# Fitting a minibinder to a Chloroflexota GAF domain

How does a small protein grip a surface that mixes aromatic rings, acidic side chains and exposed backbone? Rings call for nonpolar cover, acids for countercharges, and backbone for well-aligned hydrogen bonds. That was the problem posed by a site on a GAF domain-containing protein from Chloroflexota.

The target: MGYICQRSAYTRSPMITLLPDPTIEALMDDIDAARATSYPLLLSVRRIEGGPPSAPAEVLDALAAEEGYSQLGANWVEVPRRIAAKILTHLIASELAYPAEVVDQAAAEELAGRFLALFEQGARYFTNGACSGPFAIYDVAGEEVLGWRSISAAPFDNGVIGLAAERVGMLWAEDAL

The starting 76-residue binder: MKRKRSYAVLIEIMEHYFVYPPETIEEIVDKALEILKEKGINPDDLTEKEVILYFGQAIKELGKPGYIRIGVKPLN

A model of the two together, with the target as the first chain:
């Protein structure tokens, strides 16, 4: 085993490539149509090349960077799937900065479920924190998540990254001036 | 259409939507007013959503994490 430390410090983030999939395209179209009266959401799902990552943050940061976002490193918050579902439902149903519902709750729950279904049952879910919504969120250790850290130029942004063995994907909202 | 966005009103909006200590609320409101002044924007011309968005921008420029109040309804 050679020196991993030096090469790891210089190697680029894991290679992640676009995942052409009609199911992903249909989900994107359906979210756009449902939210036609508000700002669009970002849906990006990519294949992870080169085997499982050594740390989740490497892949999360790579996905954020591919979409032109900042990287959070250790500040990504891992949440249970049920909490990810609540965050996703709120992102689809409402706006971040102002409490305005734009999609029926049941319709938003269905679309959130379709995003979650892109990942295997053992997938892990991450967020940038508690940015909006009528509910408290908790991390995988059961600790309440307070506040959020932005990854965009927008004053408010929030979303979920799903991380599976061979794919990573995000659904992300930006609410801006 | 103009609204009265006195300092006290801005503090009230900030306190309604965010959770920070009082001195931090003032710091954020002061920063938001700096941003508005630099852009030539009169806060009286802003919707409540736009005021909240400028508070969010101020929080970012101050390097603070955002802390929102859960379960609030629109102030107006």
């Amino acid at each position: 085993m050679g020196y991993i430390c030096q090469r790891s410090a210089y190697t680029r983030s894991p290679m992640i490539t676009l995942l052409p999939d009609p199911t992903i395209e249909a989900l994107m179209d359906d979210i756009d149509a449902a939210r036609a009266t508000s700002y669009p959401l970002l849906l990006s799902v990519r294949r992870i090349e080169g085997g499982p990552p050594s740390a989740p943050a490497e892949v999360l940061d790579a996905l954020a960077a591919e979409e032109g976002y900042s990287q959070l490193g250790a500040n990504w918050v891992e949440v249970p799937r049920r909490i990810a579902a609540k965050i996703l439902t709120h992102l689809i149903a409402s706006e971040l900065a102002y409490p305005a519902e734009v999609v029926d709750q049941a319709a938003a729950e269905e679309l959130a479920g379709r995003f979650l279904a892109l990942f295997e049952q053992g997938a892990r879910y991450f967020t940038n924190g508690a940015c909006s919504g009528p509910f408290a969120i908790y991390d995988v250790a059961g600790e309440e998540v307070l506040g959020w850290r932005s990854i965009s130029a927008a004053p408010f942004d929030n979303g979920v990254i799903g991380l599976a063995a061979e794919r990573v994907g995000m659904l992300w909202a930006e609410d801006a001036l | 259409m103009k609204r009265k966005r006195s300092y006290a009103v801005l503090i009230e909006i900030m306190e309604h939507y965010f959770v920070y200590p009082p001195e931090t609320i003032e710091e954020i409101v002061d920063k938001a007013l700096e941003i508005l002044k630099e852009k030539g924007i009169n806060p009286d011309d802003l919707t409540e959503k736009e005021v909240i968005l400028y508070f969010g921008q101020a929080i970012k420029e101050l390097g603070k994490p955002g802390y929102i109040r859960i379960g609030v309804k629109p102030l107006n």

All structures and outcomes here were computed, not measured. Each candidate was built on, and compared with, the best design so far, which we'll call the baseline.

## L53F+K60L+N76I

We began in the binder's third helix, where L53 lay against target A97, P155, F156 and D175 through L177, and K60 hydrogen-bonded to target S150 and the S152 backbone. The terminal N76 grazed target Y98. Predicted binding was far weaker, with no reliable bound arrangement. Crowding by phenylalanine or loss of lysine's hydrogen bonds may have contributed.

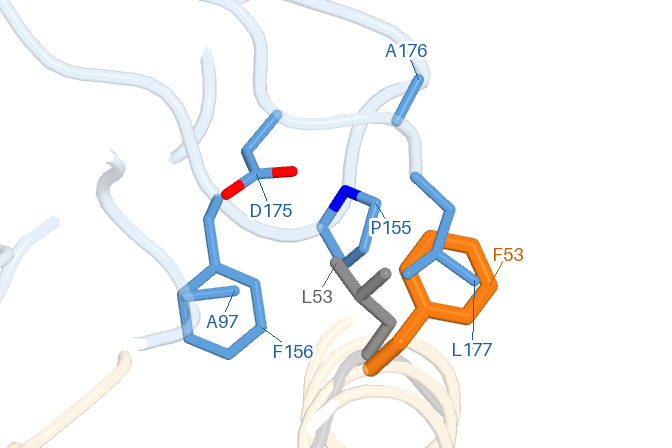
L53F is shown by target A97, F156 and L177, with the old side chain gray, the new one orange and target residues blue. The close-ups each come from a single predicted structure, whose polar contacts are dashed; only those that persist from model to model count as bonds in the text.

## N76Q

This change only lengthened the amide that brushed target Y98. Predicted binding was essentially unchanged, and the baseline stayed. Glutamine found no lasting partner, suggesting that the chain's tip mattered little.

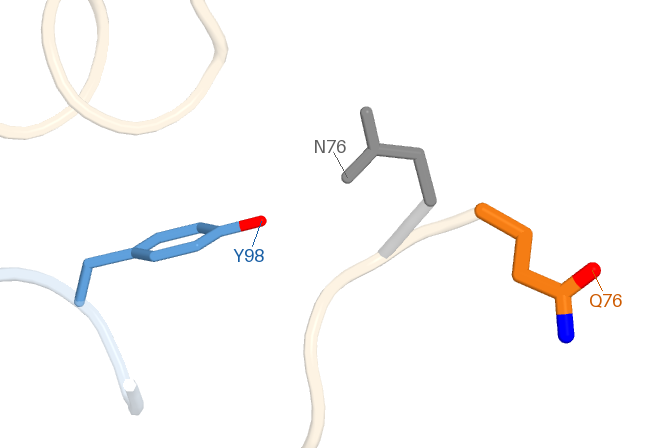
N76Q appears beside target Y98.

## K60M+P65L+Y67L

Here K60 gave up its hydrogen-bonding amine, while leucines replaced P65, which skimmed target W148, and Y67, which rested on target L146 and G147. The modelled interaction got much weaker. No convincing complex formed, perhaps because helix and strand contacts were disturbed together.

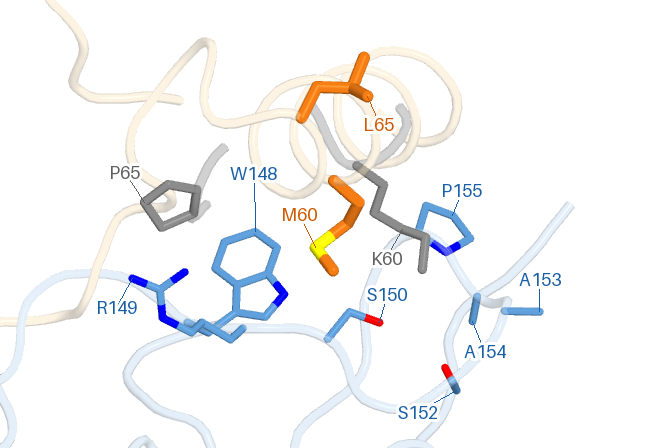
K60M and P65L are overlaid on the earlier pose, near target W148, S150 and S152.

## H16Y+I68M+L75R

On the binder's strand, I68 touched target C131, S132 and W148, while H16 and L75 had no steady partners. The changes were predicted to strengthen binding, and all three entered the baseline. M68 kept C131 and W148 and reached target F156, R75 grazed target Y98, and binder G71 gained a backbone hydrogen bond to target G133. Methionine's flexible reach plausibly helped, though this candidate alone could not show that.

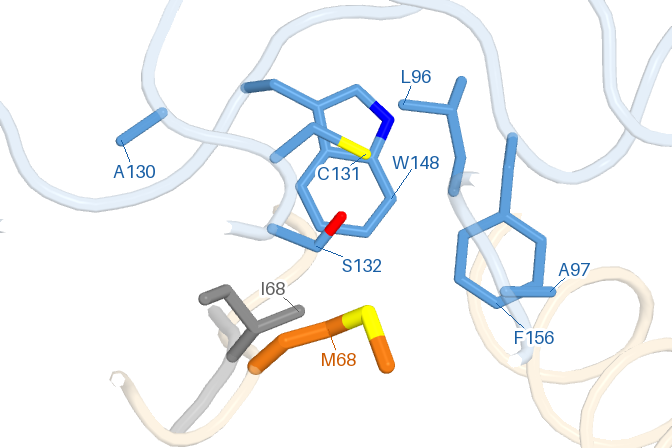
I68M sits among target C131, W148 and F156.

## G56K+K60R+R75Y

G56 lay just within reach of target P155 and F156, K60 bonded to the target's two serines, and R75 brushed its Y98. This candidate's predicted binding was far weaker. It had no dependable placement, possibly because lysine at 56 pushed bulk and charge against a nonpolar patch.

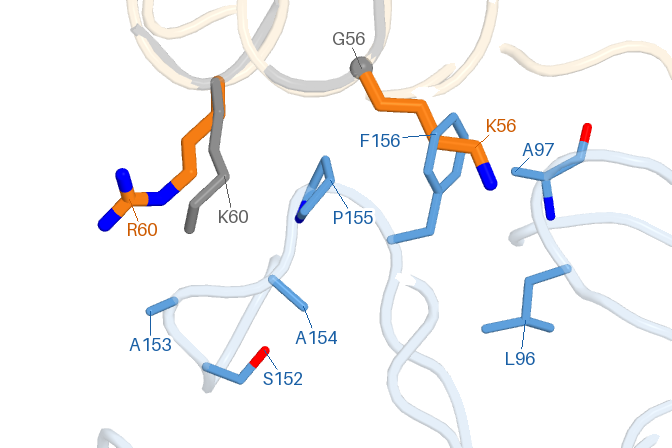
K60R and G56K are laid onto the earlier pose, by target S152, P155 and F156.

## Y17I+Y54V

Two binder tyrosines were replaced: Y17, lightly touching target Y98 and P99, and Y54, leaning on target L177. The modelled interaction got weaker. I17 lost contact and V54 scarcely reached L177. New contacts, including a hydrogen bond from binder E48 to target Y98, apparently did not make up for the rings.

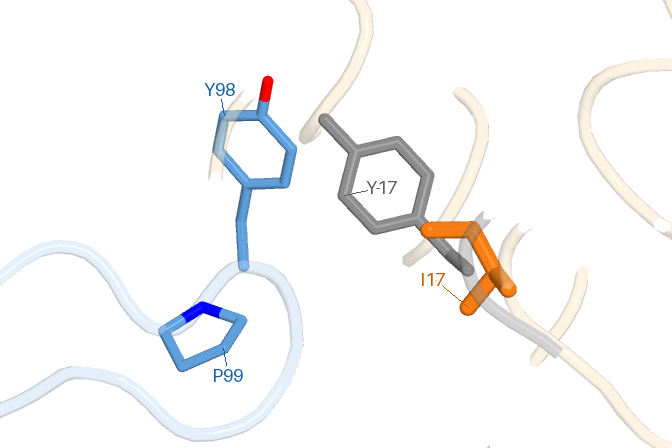
Y17I is shown with target Y98 and P99.

## G66Q+M68E

Back on the strand, G66 paired backbone to backbone with target W148, and M68 nestled against target C131, W148 and F156. These changes were predicted to weaken binding greatly. The binder found no clear position. Burying a carboxylate among aromatic rings is costly, and glutamine may also have crowded the backbone pairing.

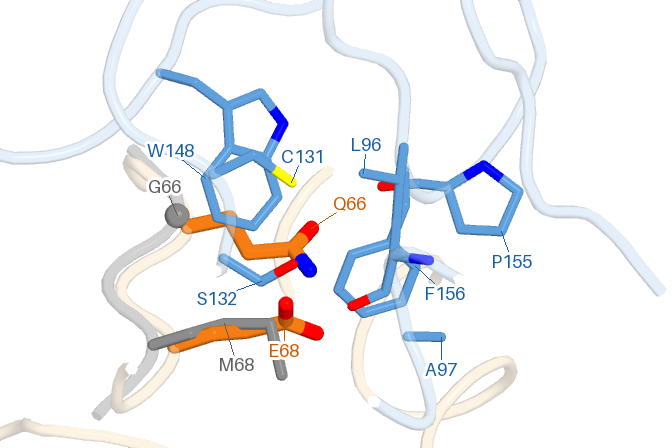
M68E and G66Q are superimposed on the earlier pose, near target C131, W148 and F156.

## M68I

What if the methionine spanning target W148 and F156 simply went back to isoleucine? Predicted binding was weaker, so M68 stayed. Isoleucine regained target S132 but lost F156, and the bond from binder G71 to target G133 disappeared. This isolated a benefit of methionine, probably its longer, unbranched shape.

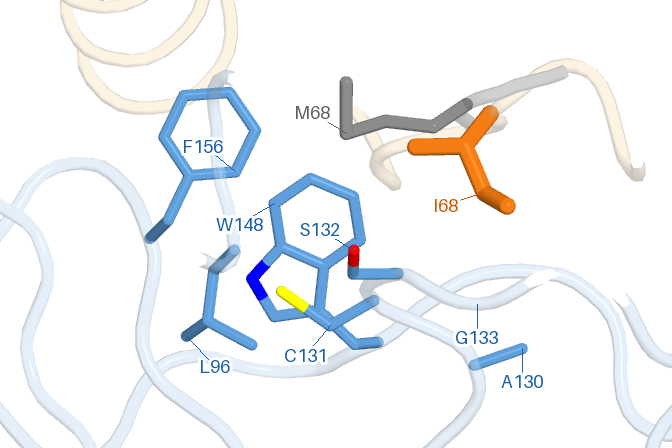
M68I appears with target S132, G133, W148 and F156.

## F18L+L53M+K60M

Binder F18 and L53 both pressed on target F156, while K60 bonded to the target's serine loop. The modelled interaction weakened. L18 lost contact, M53 traded target A97 for P155, and M60 kept its packing without the hydrogen bonds. Binder K49 also lost its salt bridge to target D175. Any of these losses could have mattered.

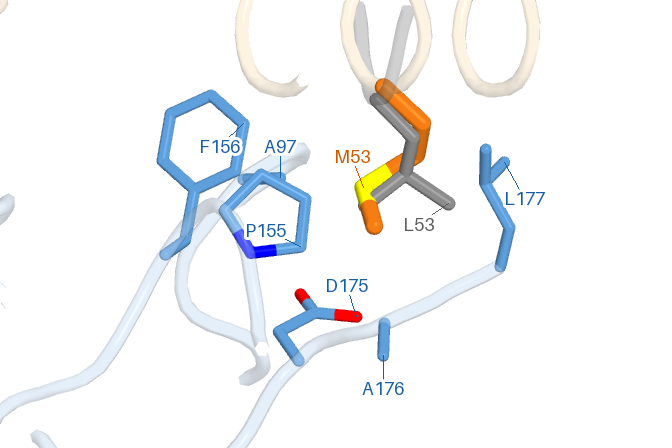
L53M faces target A97, P155, F156 and L177.

## E48D+G66S

E48 rested on target Y98, and G66 bonded to the backbone of target W148. Predicted binding fell sharply, leaving no trustworthy complex. Aspartate may have been too short, or serine may have disfavored a backbone shape that glycine allowed.

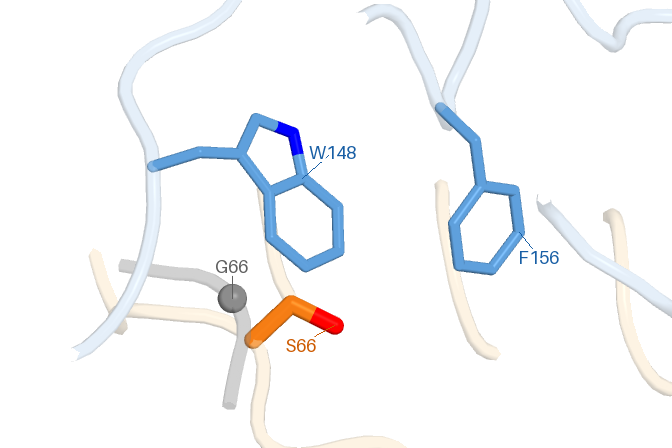
G66S is drawn beside target W148 and F156.

## F18M+G56V+G66I

This candidate replaced F18, which met target F156, and two glycines: G56 near target P155 and F156, and G66 at target W148. The modelled interaction became far weaker. No credible docking emerged, and branched side chains plausibly lacked room at the glycine positions.

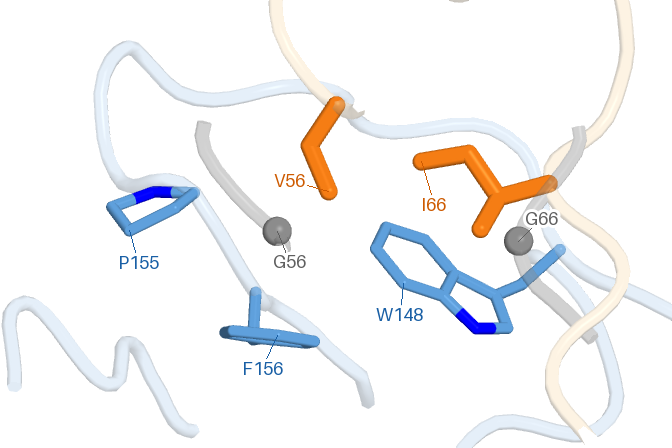
G66I and G56V appear with target W148, P155 and F156.

## L53A

A single change trimmed the leucine that lay against target A97, F156 and D175 through L177. It was predicted to weaken binding severely. The binder no longer docked reliably, most likely because a methyl group could not fill this largely nonpolar space.

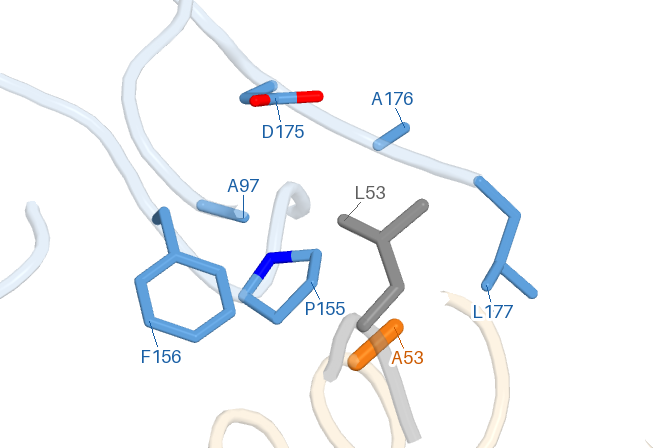
L53A is shown against target A97, F156 and L177.

## K49G+K60R

K49 formed salt bridges with target E95 and D175 and lay along Y98, while K60 engaged the target's serines. Predicted binding was much weaker, with no well-defined complex. Glycine removed a countercharge and may have loosened the helix, though arginine's share could not be separated.

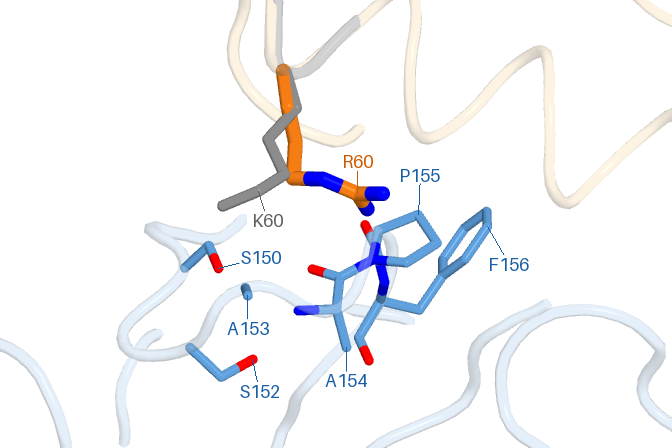
K60R is placed on the earlier pose, by target S150, S152 and P155.

## V29I+F55L

Neither V29, in the binder's second helix, nor F55, in its third, consistently touched the target. The modelled interaction got stronger, and both changes joined the baseline. The new residues made no steady target contact either, so contacts did not explain the gain. Better packing within the binder was one possibility.

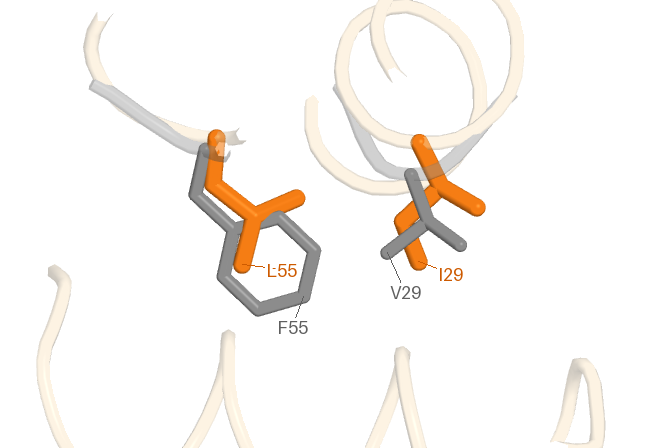
V29I and F55L are shown with no target residue close enough to draw.

## E26K

This change reversed a charge on the second helix, where E26 had no regular target partner. Predicted binding held level, and the baseline kept E26. Lysine also found no partner, presumably being too distant.

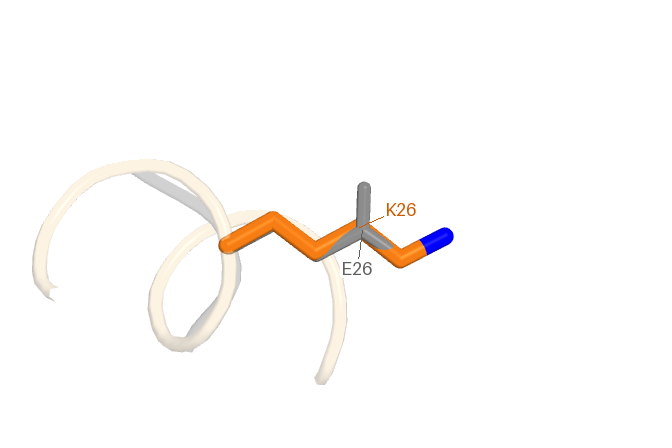
E26K appears with no target residue in range.

## K64L

K64 sat in the loop before the binder's strand, without lasting target contact. Leucine was predicted to strengthen binding and was carried forward. It found no partner itself, but binder Y17, V19 and P65 gained packing on target P99, V145 and A130, respectively, while contacts such as binder K60 with target A154 were lost. The effect seemed indirect, perhaps a resettling of the loop.

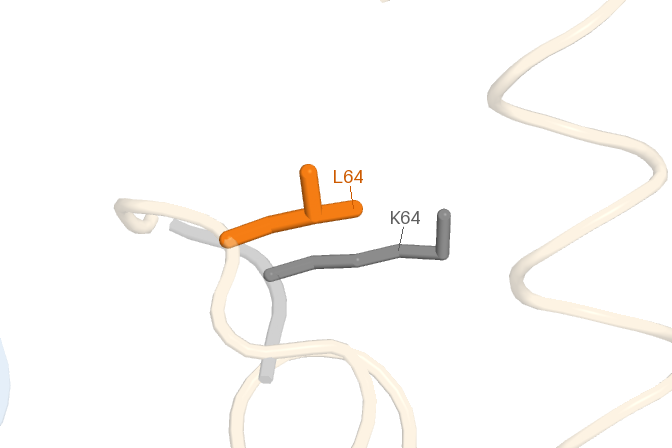
K64L is drawn without any nearby target residue.

## F18I+K49T

F18 met target F156 ring to ring, and K49 bridged target E95 and D175. Replacing both made predicted binding far weaker. No reliable complex remained, probably because threonine could not pair with the acids as lysine had, isoleucine could not stand in for the ring, or both.

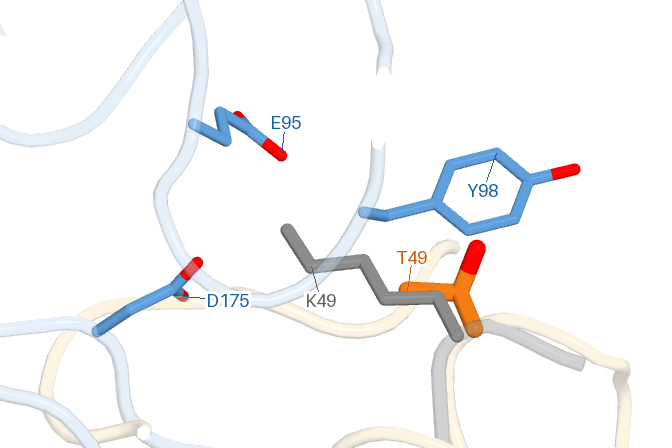
K49T is overlaid on the earlier pose, near target E95, Y98 and D175.

## H16Y+V29I+F55L+K64L+I68M+L75R

The best design overall carried these changes, and its predicted binding was far stronger than at the start.

Its sequence: MKRKRSYAVLIEIMEYYFVYPPETIEEIIDKALEILKEKGINPDDLTEKEVILYLGQAIKELGLPGYMRIGVKPRN

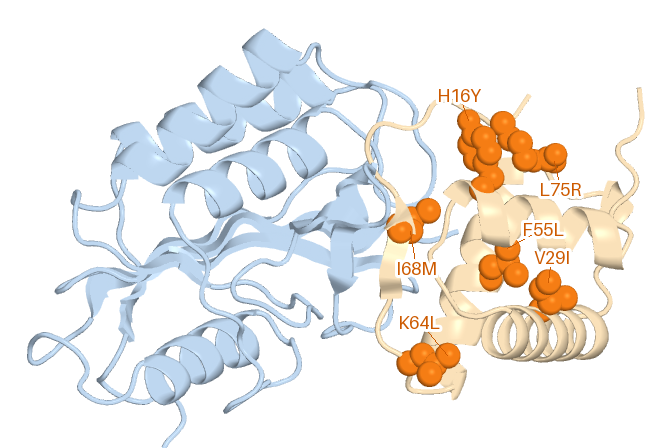
The whole final complex shows the target in pale blue, the binder in pale orange and the changed side chains as orange spheres.

So what did this target want? On the binder's helix, the predictions favored a substantial aliphatic side chain, L53, beside I52 against target A97 and F156. They favored keeping K49 between target E95 and D175, K60 at target S150 and S152, and rings at 18 and 54 against target F156 and L177.

On the strand, they favored glycine at 66 for backbone pairing with target W148, and methionine at 68 to span W148 and F156. In the final model, binder M68 and I70 also made backbone hydrogen bonds to target L146 and E144, and binder R69 paired with target E143. Away from direct contact, L64 and the I29 and L55 pair were preferred.

The clearest things to avoid, each tested alone, were alanine at 53 and isoleucine at 68. Less certainly, because the changes came in groups, the predictions argued against side chains at 56 or 66, an acid at 68, and replacing the interface lysines or aromatic rings.